Client: The target is an EfeO-type cupredoxin-like domain-containing protein from Chloroflexota: MRKNLAWLAVASLLSVACFNAEARTVPAPEEIDVSQASASAIHISAKGYQFDLPASSAKAGTIDFVVHNDSLNEHEFVIVPYEGDRYGMPIGEIEPFGGGETKALRVQLQPGSYRFVCLVISVVNGTPKSDMSRGMNAAFEVTR

The starting antibody Fv, with heavy (HC) and light (LC) chains each numbered sequentially, is: VH: QVQLVQSGAEVKKPGSSVKVSCKASGYTSGAEASHWVRQAPGQGLEWMGWILIVFDSAQYNEKFKGRVTITADKSTSTAYMELSSLRSEDTAVYYCARGKHILAYWGQGTTVTVSS VL: DIQMTQSPSSLSASVGDRVTITCKASQNIRQRLAWYQQKPGKAPKSLISSRNTLMSGVPSRFSGSGSGTDFTLTISSLQPEDFATYFCQQYQLYTVTFGQGTKVEIK

Backbone model:
Amino acid sequence: MRKNLAWLAVASLLSVACFNAEARTVPAPEEIDVSQASASAIHISAKGYQFDLPASSAKAGTIDFVVHNDSLNEHEFVIVPYEGDRYGMPIGEIEPFGGGETKALRVQLQPGSYRFVCLVISVVNGTPKSDMSRGMNAAFEVTR
Amino acid sequence: QVQLVQSGAEVKKPGSSVKVSCKASGYTSGAEASHWVRQAPGQGLEWMGWILIVFDSAQYNEKFKGRVTITADKSTSTAYMELSSLRSEDTAVYYCARGKHILAYWGQGTTVTVSS
Amino acid sequence: DIQMTQSPSSLSASVGDRVTITCKASQNIRQRLAWYQQKPGKAPKSLISSRNTLMSGVPSRFSGSGSGTDFTLTISSLQPEDFATYFCQQYQLYTVTFGQGTKVEIK
């Protein structure tokens, strides 16, 4: 019993102190006011059916994205992991917003490969198509 | 107009598995999510998980991780939920629902009874 | 994980009464809240999205308000067909949590 308690105590300290506590303090993705975006924010333009990126990579950590919808259409901004030709689960989003509007997203990004996509659907010649299928799918790398 | 039709009621023994199907008609493209929600007798709604069809990515409520698998077949417009290692407390009505953020369309429900 | 707490658990009211149901989120969800109505033996039905947008075909006596963590569903003049259980739902990103429900009984 005491030997088992000693092992449990070591395991508990490692699991609670090192990983669970840090994971629970990491902020969830958050739409923020544009005026609150950091000076190092990445400014993206949604034009037609493309995201126009100033760079295709950034260092890991807390990143502010400022997205301007420079089109006539409603668009959204979704961050999804993309590794080995497979998508993960989206980890951040600006919900659909109108042409001429600017929105900001604060998100914690780990190193890895990502895609920025718009999943808004419109009907084109009687056929529903996502903005992603029309070209709104931009690669973005996050480095150490 | 989206209609969701689920497979019929099931009676299962403890320790077995159940797989419920949900066929959509009038469905447009795979950008929508397919959710699964259950409701035990006299209880509230419990989200089990979903699949974002365009990404073939599923996410599960932690309570069900390891026991639930959600899949979709785009060619038949059908989503599936499989729950394994069934217990009596898994007795519930199981609903499929479609919608990216809100669950705008609901199936009729599938009653799963787990009894020895 | 975002927890949703509804109040009250149940209530009784008369036809014509104003009914208020509250929903509290454990963290800021902005306006990303939906309301559902469920009648006995039936699937839930969507009432309100984005905290205050009525779904098609929903009577105007239903309204939603709030933001951040505190939200309210109001039925301005309760009708006999409004006997049901009501659920709130958060949709901050790609996770879903329901409130435990509020049963509305008409006397």
């Amino acid at each position: 019993m005491r030997k088992n308690l000693a092992w449990l105590a070591v395991a508990s300290l490692l699991s609670v102190a090192c990983f669970n506590a840090e994971a629970r303090t990491v902020p969830a993705p958050e739409e923020i006011d544009v005026s609150q975006a950091s000076a190092s924010a990445i400014h993206i333009s949604a034009k037609g059916y493309q995201f126009d990126l100033p760079a295709s990579s950034a260092k890991a950590g807390t990143i502010d994205f400022v997205v301007h919808n420079d089109s006539l259409n409603e668009h959204e901004f979704v961050i999804v992991p993309y590794e080995g030709d497979r998508y993960g689960m989206p980890i951040g989003e600006i919900e659909p917003f109108g042409g001429g509007e600017t929105k900001a997203l604060r998100v914690q990004l780990q190193p890895g490969s990502y895609r920025f996509v718009c999943l808004v659907i419109s009907v084109v010649n009687g056929t529903p198509k996502s903005d992603m299928s029309r070209g709104m799918n931009a690669a973005f790398e996050v480095t150490r | 107009q989206v209609q969701l039709v689920q497979s019929g009621a099931e009676v299962k023994k403890p320790g077995s598995s159940v797989k419920v199907s949900c066929k959509a008609s009038g469905y447009t493209s795979g950008a929508e999510a397919s959710h699964w929600v259950r409701q035990a007798p006299g209880q509230g709604l419990e989200w089990m998980g979903w699949i974002l069809i365009v990404f073939d990515s599923a996410q599960y409520n932690e309570k069900f991780k390891g026991r639930v698998t959600i899949t979709a077949d785009k060619s038949t417009s059908t989503a599936y939920m499989e729950l394994s290692s069934l217990r009596s407390e898994d007795t519930a009505v199981y609903y499929c629902a479609r919608g990216k953020h809100i669950l705008a369309y609901w199936g009729q429900g599938t009653t799963v009874t787990v009894s020895s | 994980d975002i927890q949703m707490t509804q109040s009250p658990s149940s209530l009784s009211a008369s036809v014509g009464d104003r009914v208020t149901i509250t929903c509290k989120a454990s963290q800021n969800i902005r306006q990303r809240l939906a309301w559902y109505q469920q009648k006995p033996g039936k699937a839930p039905k969507s009432l309100i999205s984005s905290r205050n947008t009525l779904m098609s075909g929903v009577p105007s006596r239903f309204s939603g308000s709030g933001s951040g963590t505190d939200f309210t569903l109001t039925i301005s003049s309760l009708q006999p067909e409004d006997f049901a259980t009501y659920f709130c739902q958060q949709y901050q990103l790609y996770t879903v949590t329901f409130g435990q429900g509020t049963k509305v009984e008409i006397k």

Consultant: All structures and binding changes here are computational predictions, not observations.

Client: The first variant combines HC T28->I, L52->F and A58->G with LC L93->F. HC L52 rests on target P90, HC A58 and LC L93 graze target M89 and P29 respectively, and HC T28 has no steady contact. Briefly, what happens to predicted binding?

Consultant: It is predicted to suffer badly, and no reliable pose emerges. Two larger rings may crowd the interface, but that is a guess.

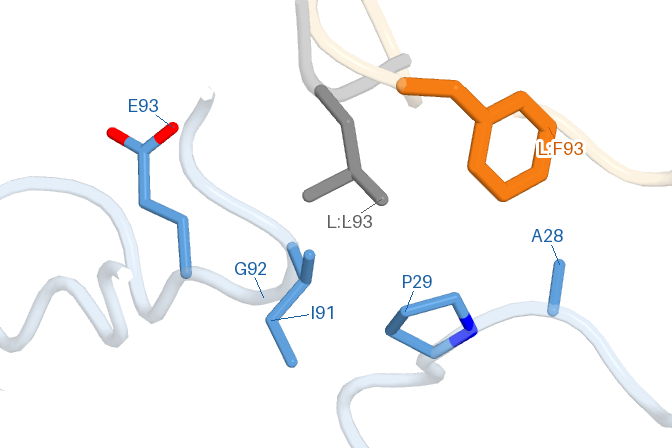
LC L93->F laid onto the earlier pose near target P29, I91 and G92, with the old side chain gray, the new one orange and target residues blue. Each close-up shows one of several predicted models, with close polar atoms joined by dashes; only those that persist from model to model count as bonds in the text.

Client: Would HC A31->D and K100->Y with LC R30->Q be predicted to bind better or worse? HC A31 brushes target L119 and I121, HC K100 in CDR-H3 forms salt bridges with target E76 and E93, and LC R30 forms one with target E30.

Consultant: Better, by prediction, so all three carry forward. HC Y100 hydrogen-bonds to target E93 and lies against L119, LC Q30 bonds to the backbone of target E31, and HC D31 makes little contact. Tyrosine plausibly suits a spot that is both acidic and greasy.

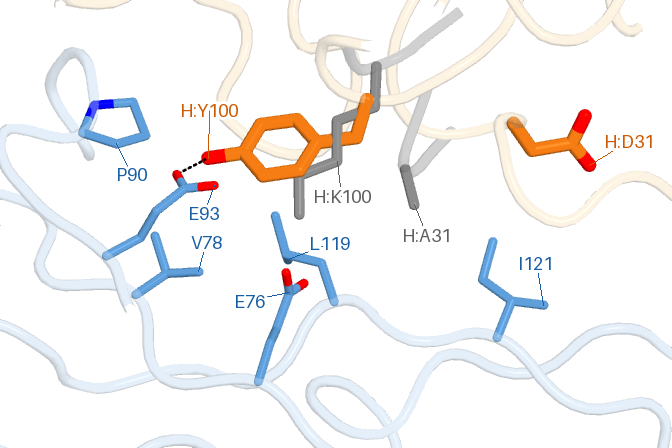
HC K100->Y and A31->D near target E76, E93, L119 and I121.

Client: Next are HC F55->N, Y100->M and H101->S with LC S50->N. HC F55 in CDR-H2 nestles among target V80, Y87, P90, L119 and M132. HC Y100 and H101 hydrogen-bond to target E93, and LC S50 to target E95. Should I worry about predicted binding?

Consultant: Yes, it is predicted to worsen sharply, in a different pose. Those hydrogen bonds vanish, and HC N55 only skims target Y87 and M132. A small amide probably cannot replace the ring in this hydrophobic patch.

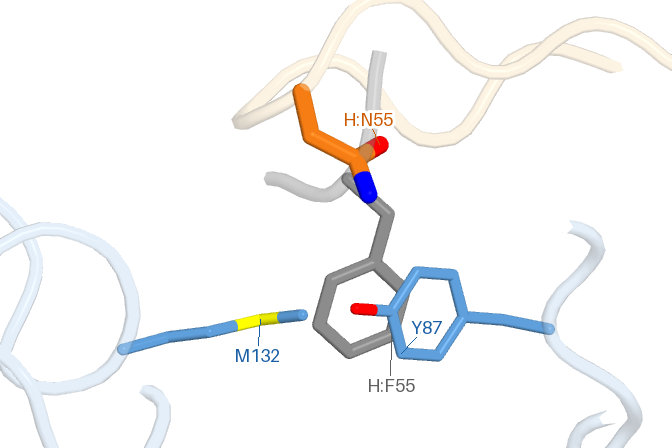
HC F55->N near target Y87 and M132, with the old binder laid onto the new pose.

Client: Might HC D31->L, E32->D and F55->V with LC Y94->D be expected to bind more poorly? HC D31 and E32 touch target I121, HC F55 fills its patch, and LC Y94 lies along target P90 to E93, making hydrogen bonds.

Consultant: Yes, much poorer binding is expected, with no dependable pose. Two well-engaged rings are gone, and LC D94 could put negative charge beside target E93.

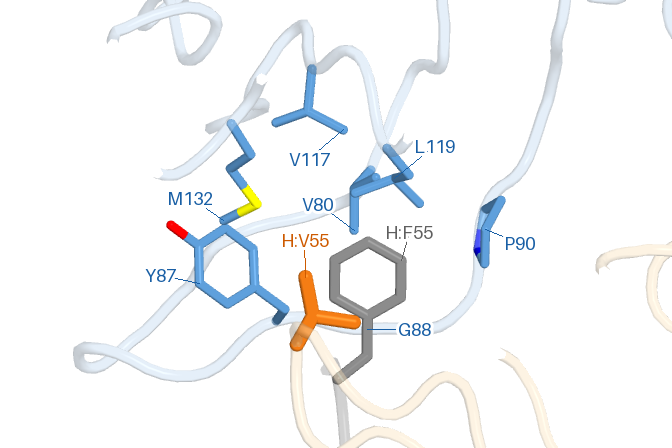
HC F55->V beside target V80, Y87, P90, L119 and M132.

Client: Is HC A104->R with LC M55->Q and Y91->H deleterious? Only LC Y91 holds the target, by a hydrogen bond and packing at E95.

Consultant: No, it is predicted to be about neutral, and is not kept. LC H91 preserves the hydrogen bond and the other two stay clear of the target, which may explain the tolerance.

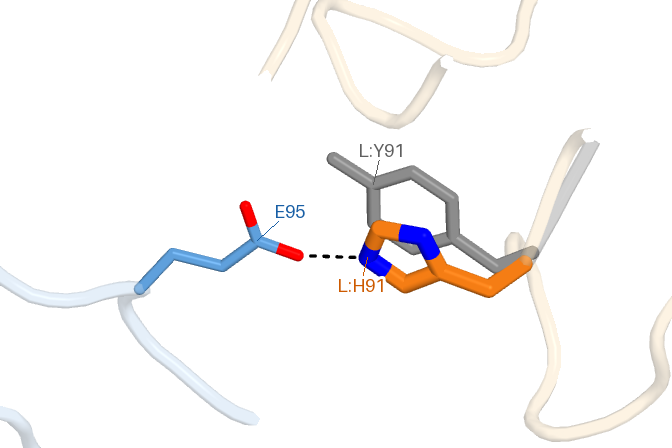
LC Y91->H beside target E95.

Client: Characterise HC S29->Y and Y100->H with LC Q30->R and R32->Y. HC S29 is free, HC Y100 meets target E93 and L119, LC Q30 meets target E30 and E31, and LC R32 bonds to target E31 and the backbone of E93.

Consultant: Greatly impaired binding is predicted. HC H100 loses the bond to target E93, and LC Y32 makes only glancing contact. LC R30 pairs with target E30, but neighbouring LC Q31 lets go of target E31 and E95. The thinner hydrogen-bond network is a likely cause.

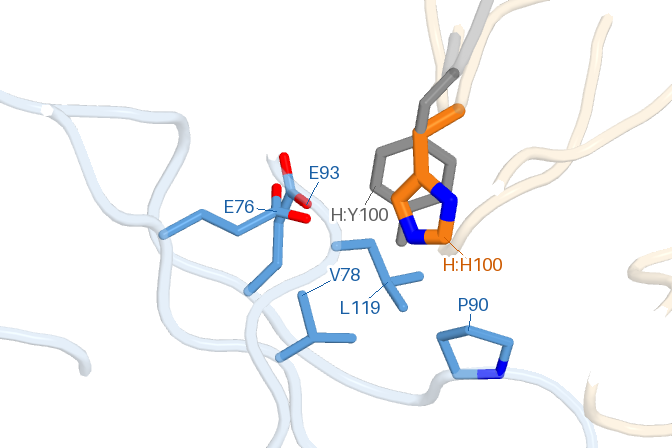
HC Y100->H near target E93 and L119.

Client: Briefly, HC T28->P, A58->I, G99->R and H101->R, and predicted binding? HC H101 hydrogen-bonds to target E93, HC A58 grazes target M89, and the others have no steady partner.

Consultant: Predicted binding improves, making this the best design so far. HC P28 settles against target I121, P128 and K129, and HC R101 forms a salt bridge with target E93. HC R99 makes only light contact and I58 none. The added packing and charge pairing may both help.

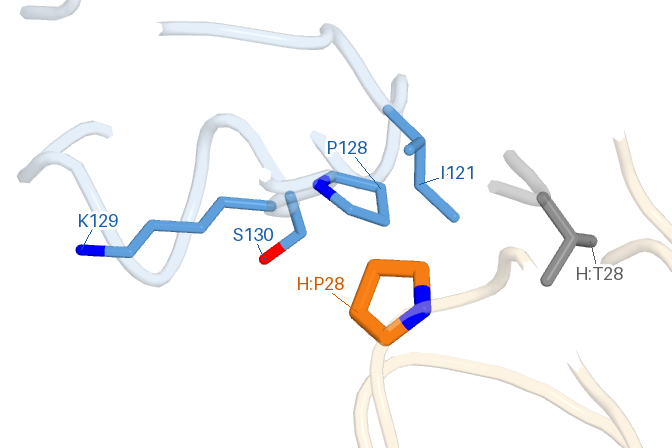
HC T28->P near target I121, P128 and K129, with the old binder laid onto the new pose.

Client: Would HC P28->T and S29->I with LC Q30->R and Q31->H do better or worse? HC P28 has those contacts and S29 none. In CDR-L1, LC Q30 bonds to the backbone of target P29 and E31, and LC Q31 to target E31 and E95.

Consultant: Far worse in the prediction, with a shifted pose. HC T28 disengages and both glutamines' hydrogen bonds disappear. HC I29 reaching target I121 and LC R30 pairing with target E30 apparently do not compensate.

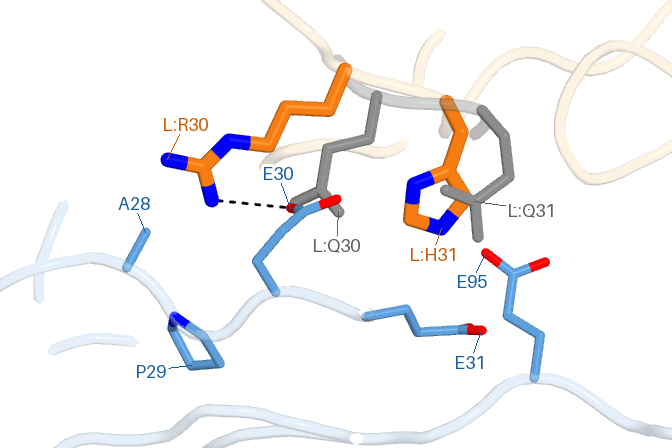
LC Q30->R and Q31->H near target P29, E30, E31 and E95.

Client: What about HC R101->F with LC Q31->L and S50->Y? The old residues bond to target E93, to E31 and E95, and to E95, respectively. Could that wreck predicted binding?

Consultant: Yes, a severe loss is predicted, and no credible pose is found. Greasier, largely uncharged surfaces probably leave those glutamates short of polar partners.

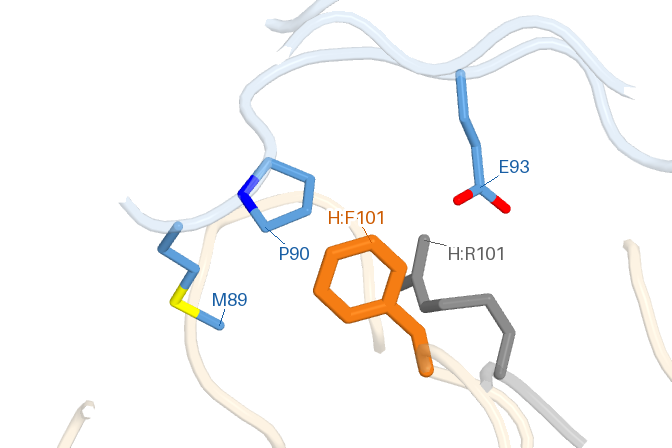
HC R101->F near target M89, P90 and E93.

Client: Might HC E32->Q, S57->L and I102->G with LC Q31->K be expected to bind more poorly? HC E32 touches target I121, HC S57 touches target M89, HC I102 is free, and LC Q31 bonds to target E31 and E95.

Consultant: No, it is expected to bind better and becomes the best design so far. HC L57 covers target G88 and M89, HC Q32 keeps its contact, and LC K31 forms a salt bridge with target E31, though close to the target's positive K103. The pose shifts, bringing HC R99 to target E93 and HC Y100 to target E74. Broader packing and a more positive binder plausibly suit this acidic face.

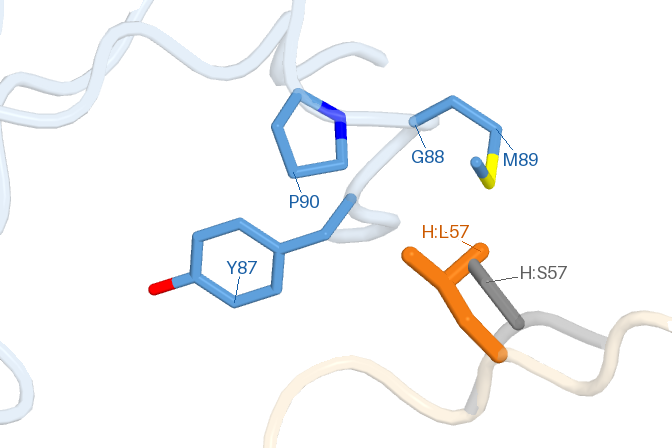
HC S57->L beside target Y87, G88, M89 and P90.

Client: Is HC L57->S with LC Q30->R and Q92->N deleterious? HC L57 covers target G88 and M89, LC Q30 holds target P29 to E31, and LC Q92 brushes target P29.

Consultant: Yes, strongly so by prediction. The pose moves, HC S57 hardly reaches its partners and LC N92 loses contact. LC R30 keeps only one backbone bond, and LC K31 loses its salt bridge. Reduced contact at both sites is the likely reason.

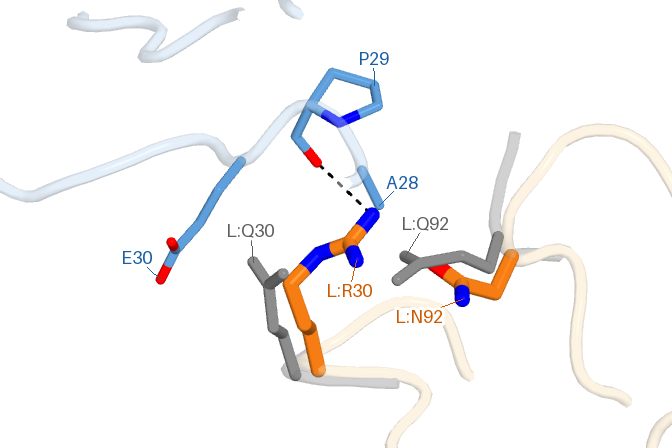
LC Q30->R and Q92->N near target P29 and E30, with the old binder laid onto the new pose.

Client: Characterise HC D31->A, F55->S, L57->I and R99->Q. In order, the old residues engage target S130, the hydrophobic patch, G88 and M89, and E93.

Consultant: Predicted binding is heavily impaired. In a shifted pose, HC S55 bonds to target S130 while HC A31 no longer does, HC I57 moves to target Y87 and M132, and HC Q99 has no partner. Losing both the ring and a salt bridge probably outweighs the new contacts.

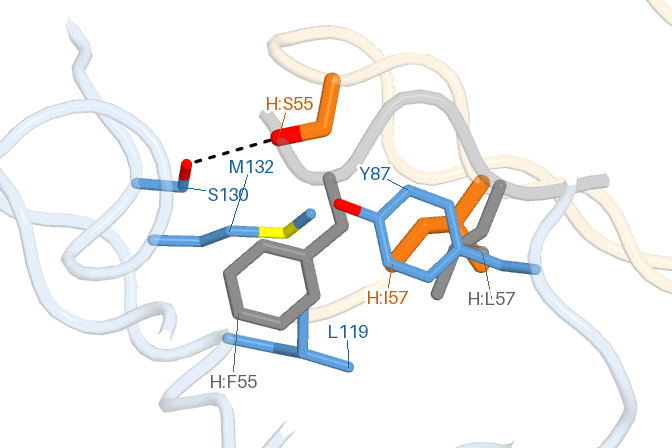
HC F55->S and L57->I near target Y87, S130 and M132, with the old binder laid onto the new pose.

Client: Briefly, what do HC P28->L and Q59->V with LC R32->Y and Y91->H do? HC P28 and Q59 touch target P128 and M89 respectively. LC R32 pairs with target E31 and E95, and LC Y91 bonds to the latter.

Consultant: Little change is predicted, so the best design so far stands. The pose shifts and three of the positions loosen, but LC Y32 hydrogen-bonds to target E31 and lies against E93 and E95. LC K31 gains a salt bridge to target E95, perhaps covering for the arginine.

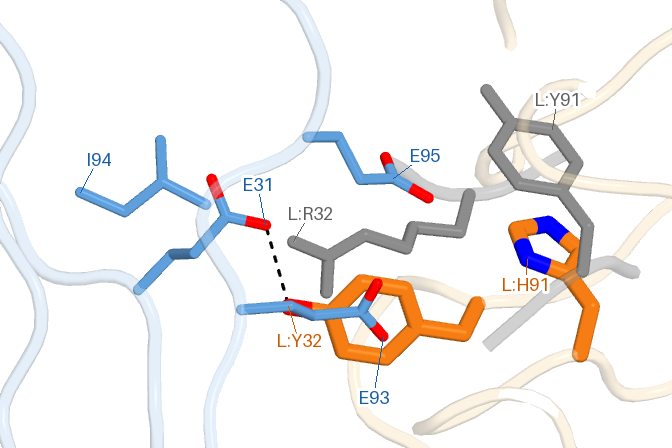
LC R32->Y and Y91->H near target E31, E93 and E95.

Client: Would HC Y27->I and F55->N with LC R32->K be better or worse? HC Y27 lies against target I121 and P128, HC F55 occupies its patch, and LC R32 pairs with target E31 and E95.

Consultant: Much worse, the prediction says, and the pose moves. HC I27 still touches target P128, and LC K32 pairs with target E31 and E93. HC N55 holds nothing, making it the main suspect.

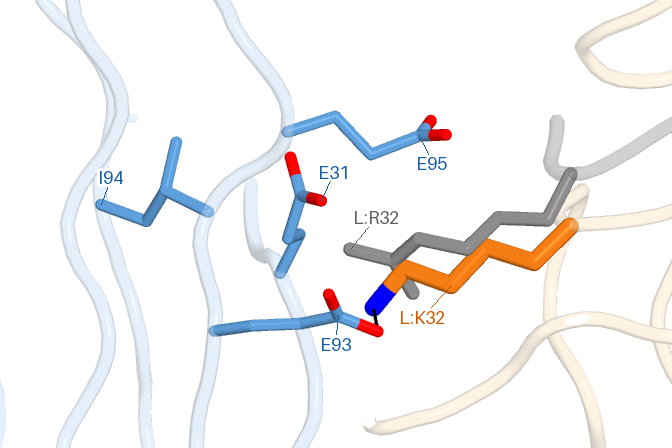
LC R32->K near target E31, E93 and E95.

Client: Should I worry about HC Y27->F, D31->I and F55->Y with LC Q30->G? The old HC residues meet target I121 and P128, S130, and the patch, respectively. LC Q30 bonds to the target's backbone.

Consultant: Yes, a large drop is predicted. The pose shifts, and although HC F27 keeps its partners, HC I31 trades target S130 for the backbone of I121, HC Y55 retains only target M132, and LC G30 loses contact. Even an added hydroxyl may fit the patch poorly.

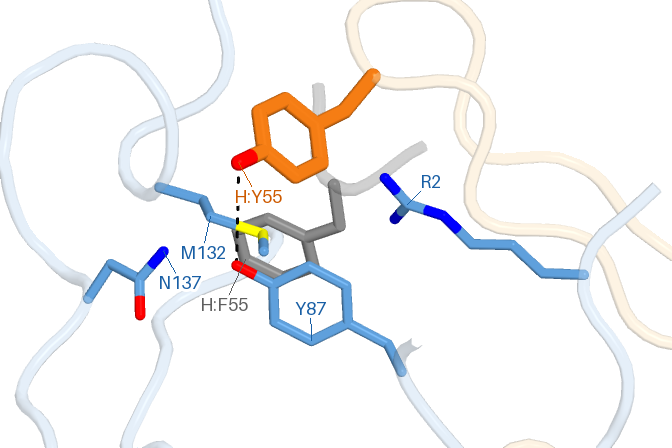
HC F55->Y near target Y87 and M132, with the old binder laid onto the new pose.

Client: Might HC Y27->F, R99->K and Y100->I be expected to bind more poorly? HC Y27 touches target I121 and P128, HC R99 pairs with target E93, and HC Y100 bonds to target E74 and leans on P96.

Consultant: Yes, poorer binding is expected. None of the new residues keeps a steady contact, and HC R101 loses a salt bridge to target E95. CDR-H3 may need more than charge and bulk alone.

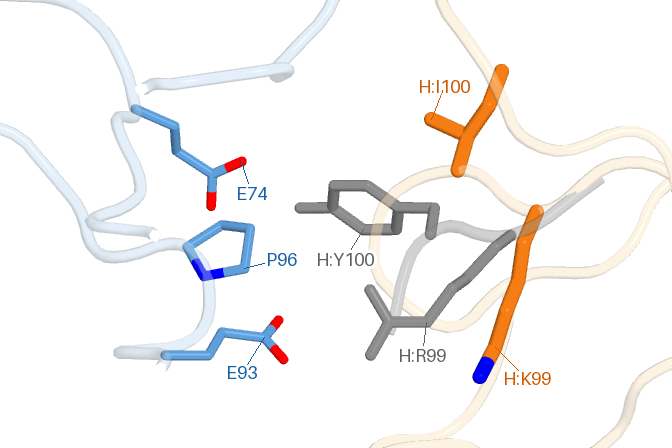
HC Y100->I and R99->K near target E74, E93 and P96.

Client: Which design is best overall, and what does this target want?

Consultant: The variant that introduced HC L57 and LC K31, predicted to bind far better than the start, with a confidently modelled interface: VH: QVQLVQSGAEVKKPGSSVKVSCKASGYPSGDQASHWVRQAPGQGLEWMGWILIVFDLIQYNEKFKGRVTITADKSTSTAYMELSSLRSEDTAVYYCARRYRGLAYWGQGTTVTVSS VL: DIQMTQSPSSLSASVGDRVTITCKASQNIQKRLAWYQQKPGKAPKSLISSRNTLMSGVPSRFSGSGSGTDFTLTISSLQPEDFATYFCQQYQLYTVTFGQGTKVEIK

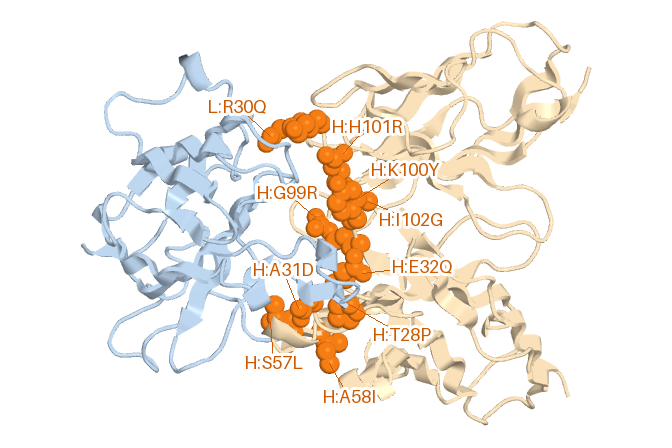
The whole final complex, with the target pale blue, the binder pale orange and side chains that differ from the start as orange spheres.

Consultant: Substitutions always came in groups, so individual roles are inferences. The predictions favor phenylalanine at HC 55 against target V80, Y87, V117, L119 and M132, with leucine at HC 57 covering target G88 and M89. HC Y27 and P28 add packing around target P128, and LC L93 and Y94 along target P90 to G92.

For target E31, E74, E93 and E95, they favor positive charges and hydrogen-bond donors: HC R99, Y100 and R101, and LC K31, R32 and S50. LC 30 seems best as a glutamine bonding to the target's backbone. Histidine appears tolerable at LC 91, as does tyrosine at LC 32 in a design carrying LC K31.

Avoid replacing HC F55 or Y100, restoring arginine at LC 30, or stripping the glutamates of their polar partners, since every such variant is predicted to bind worse.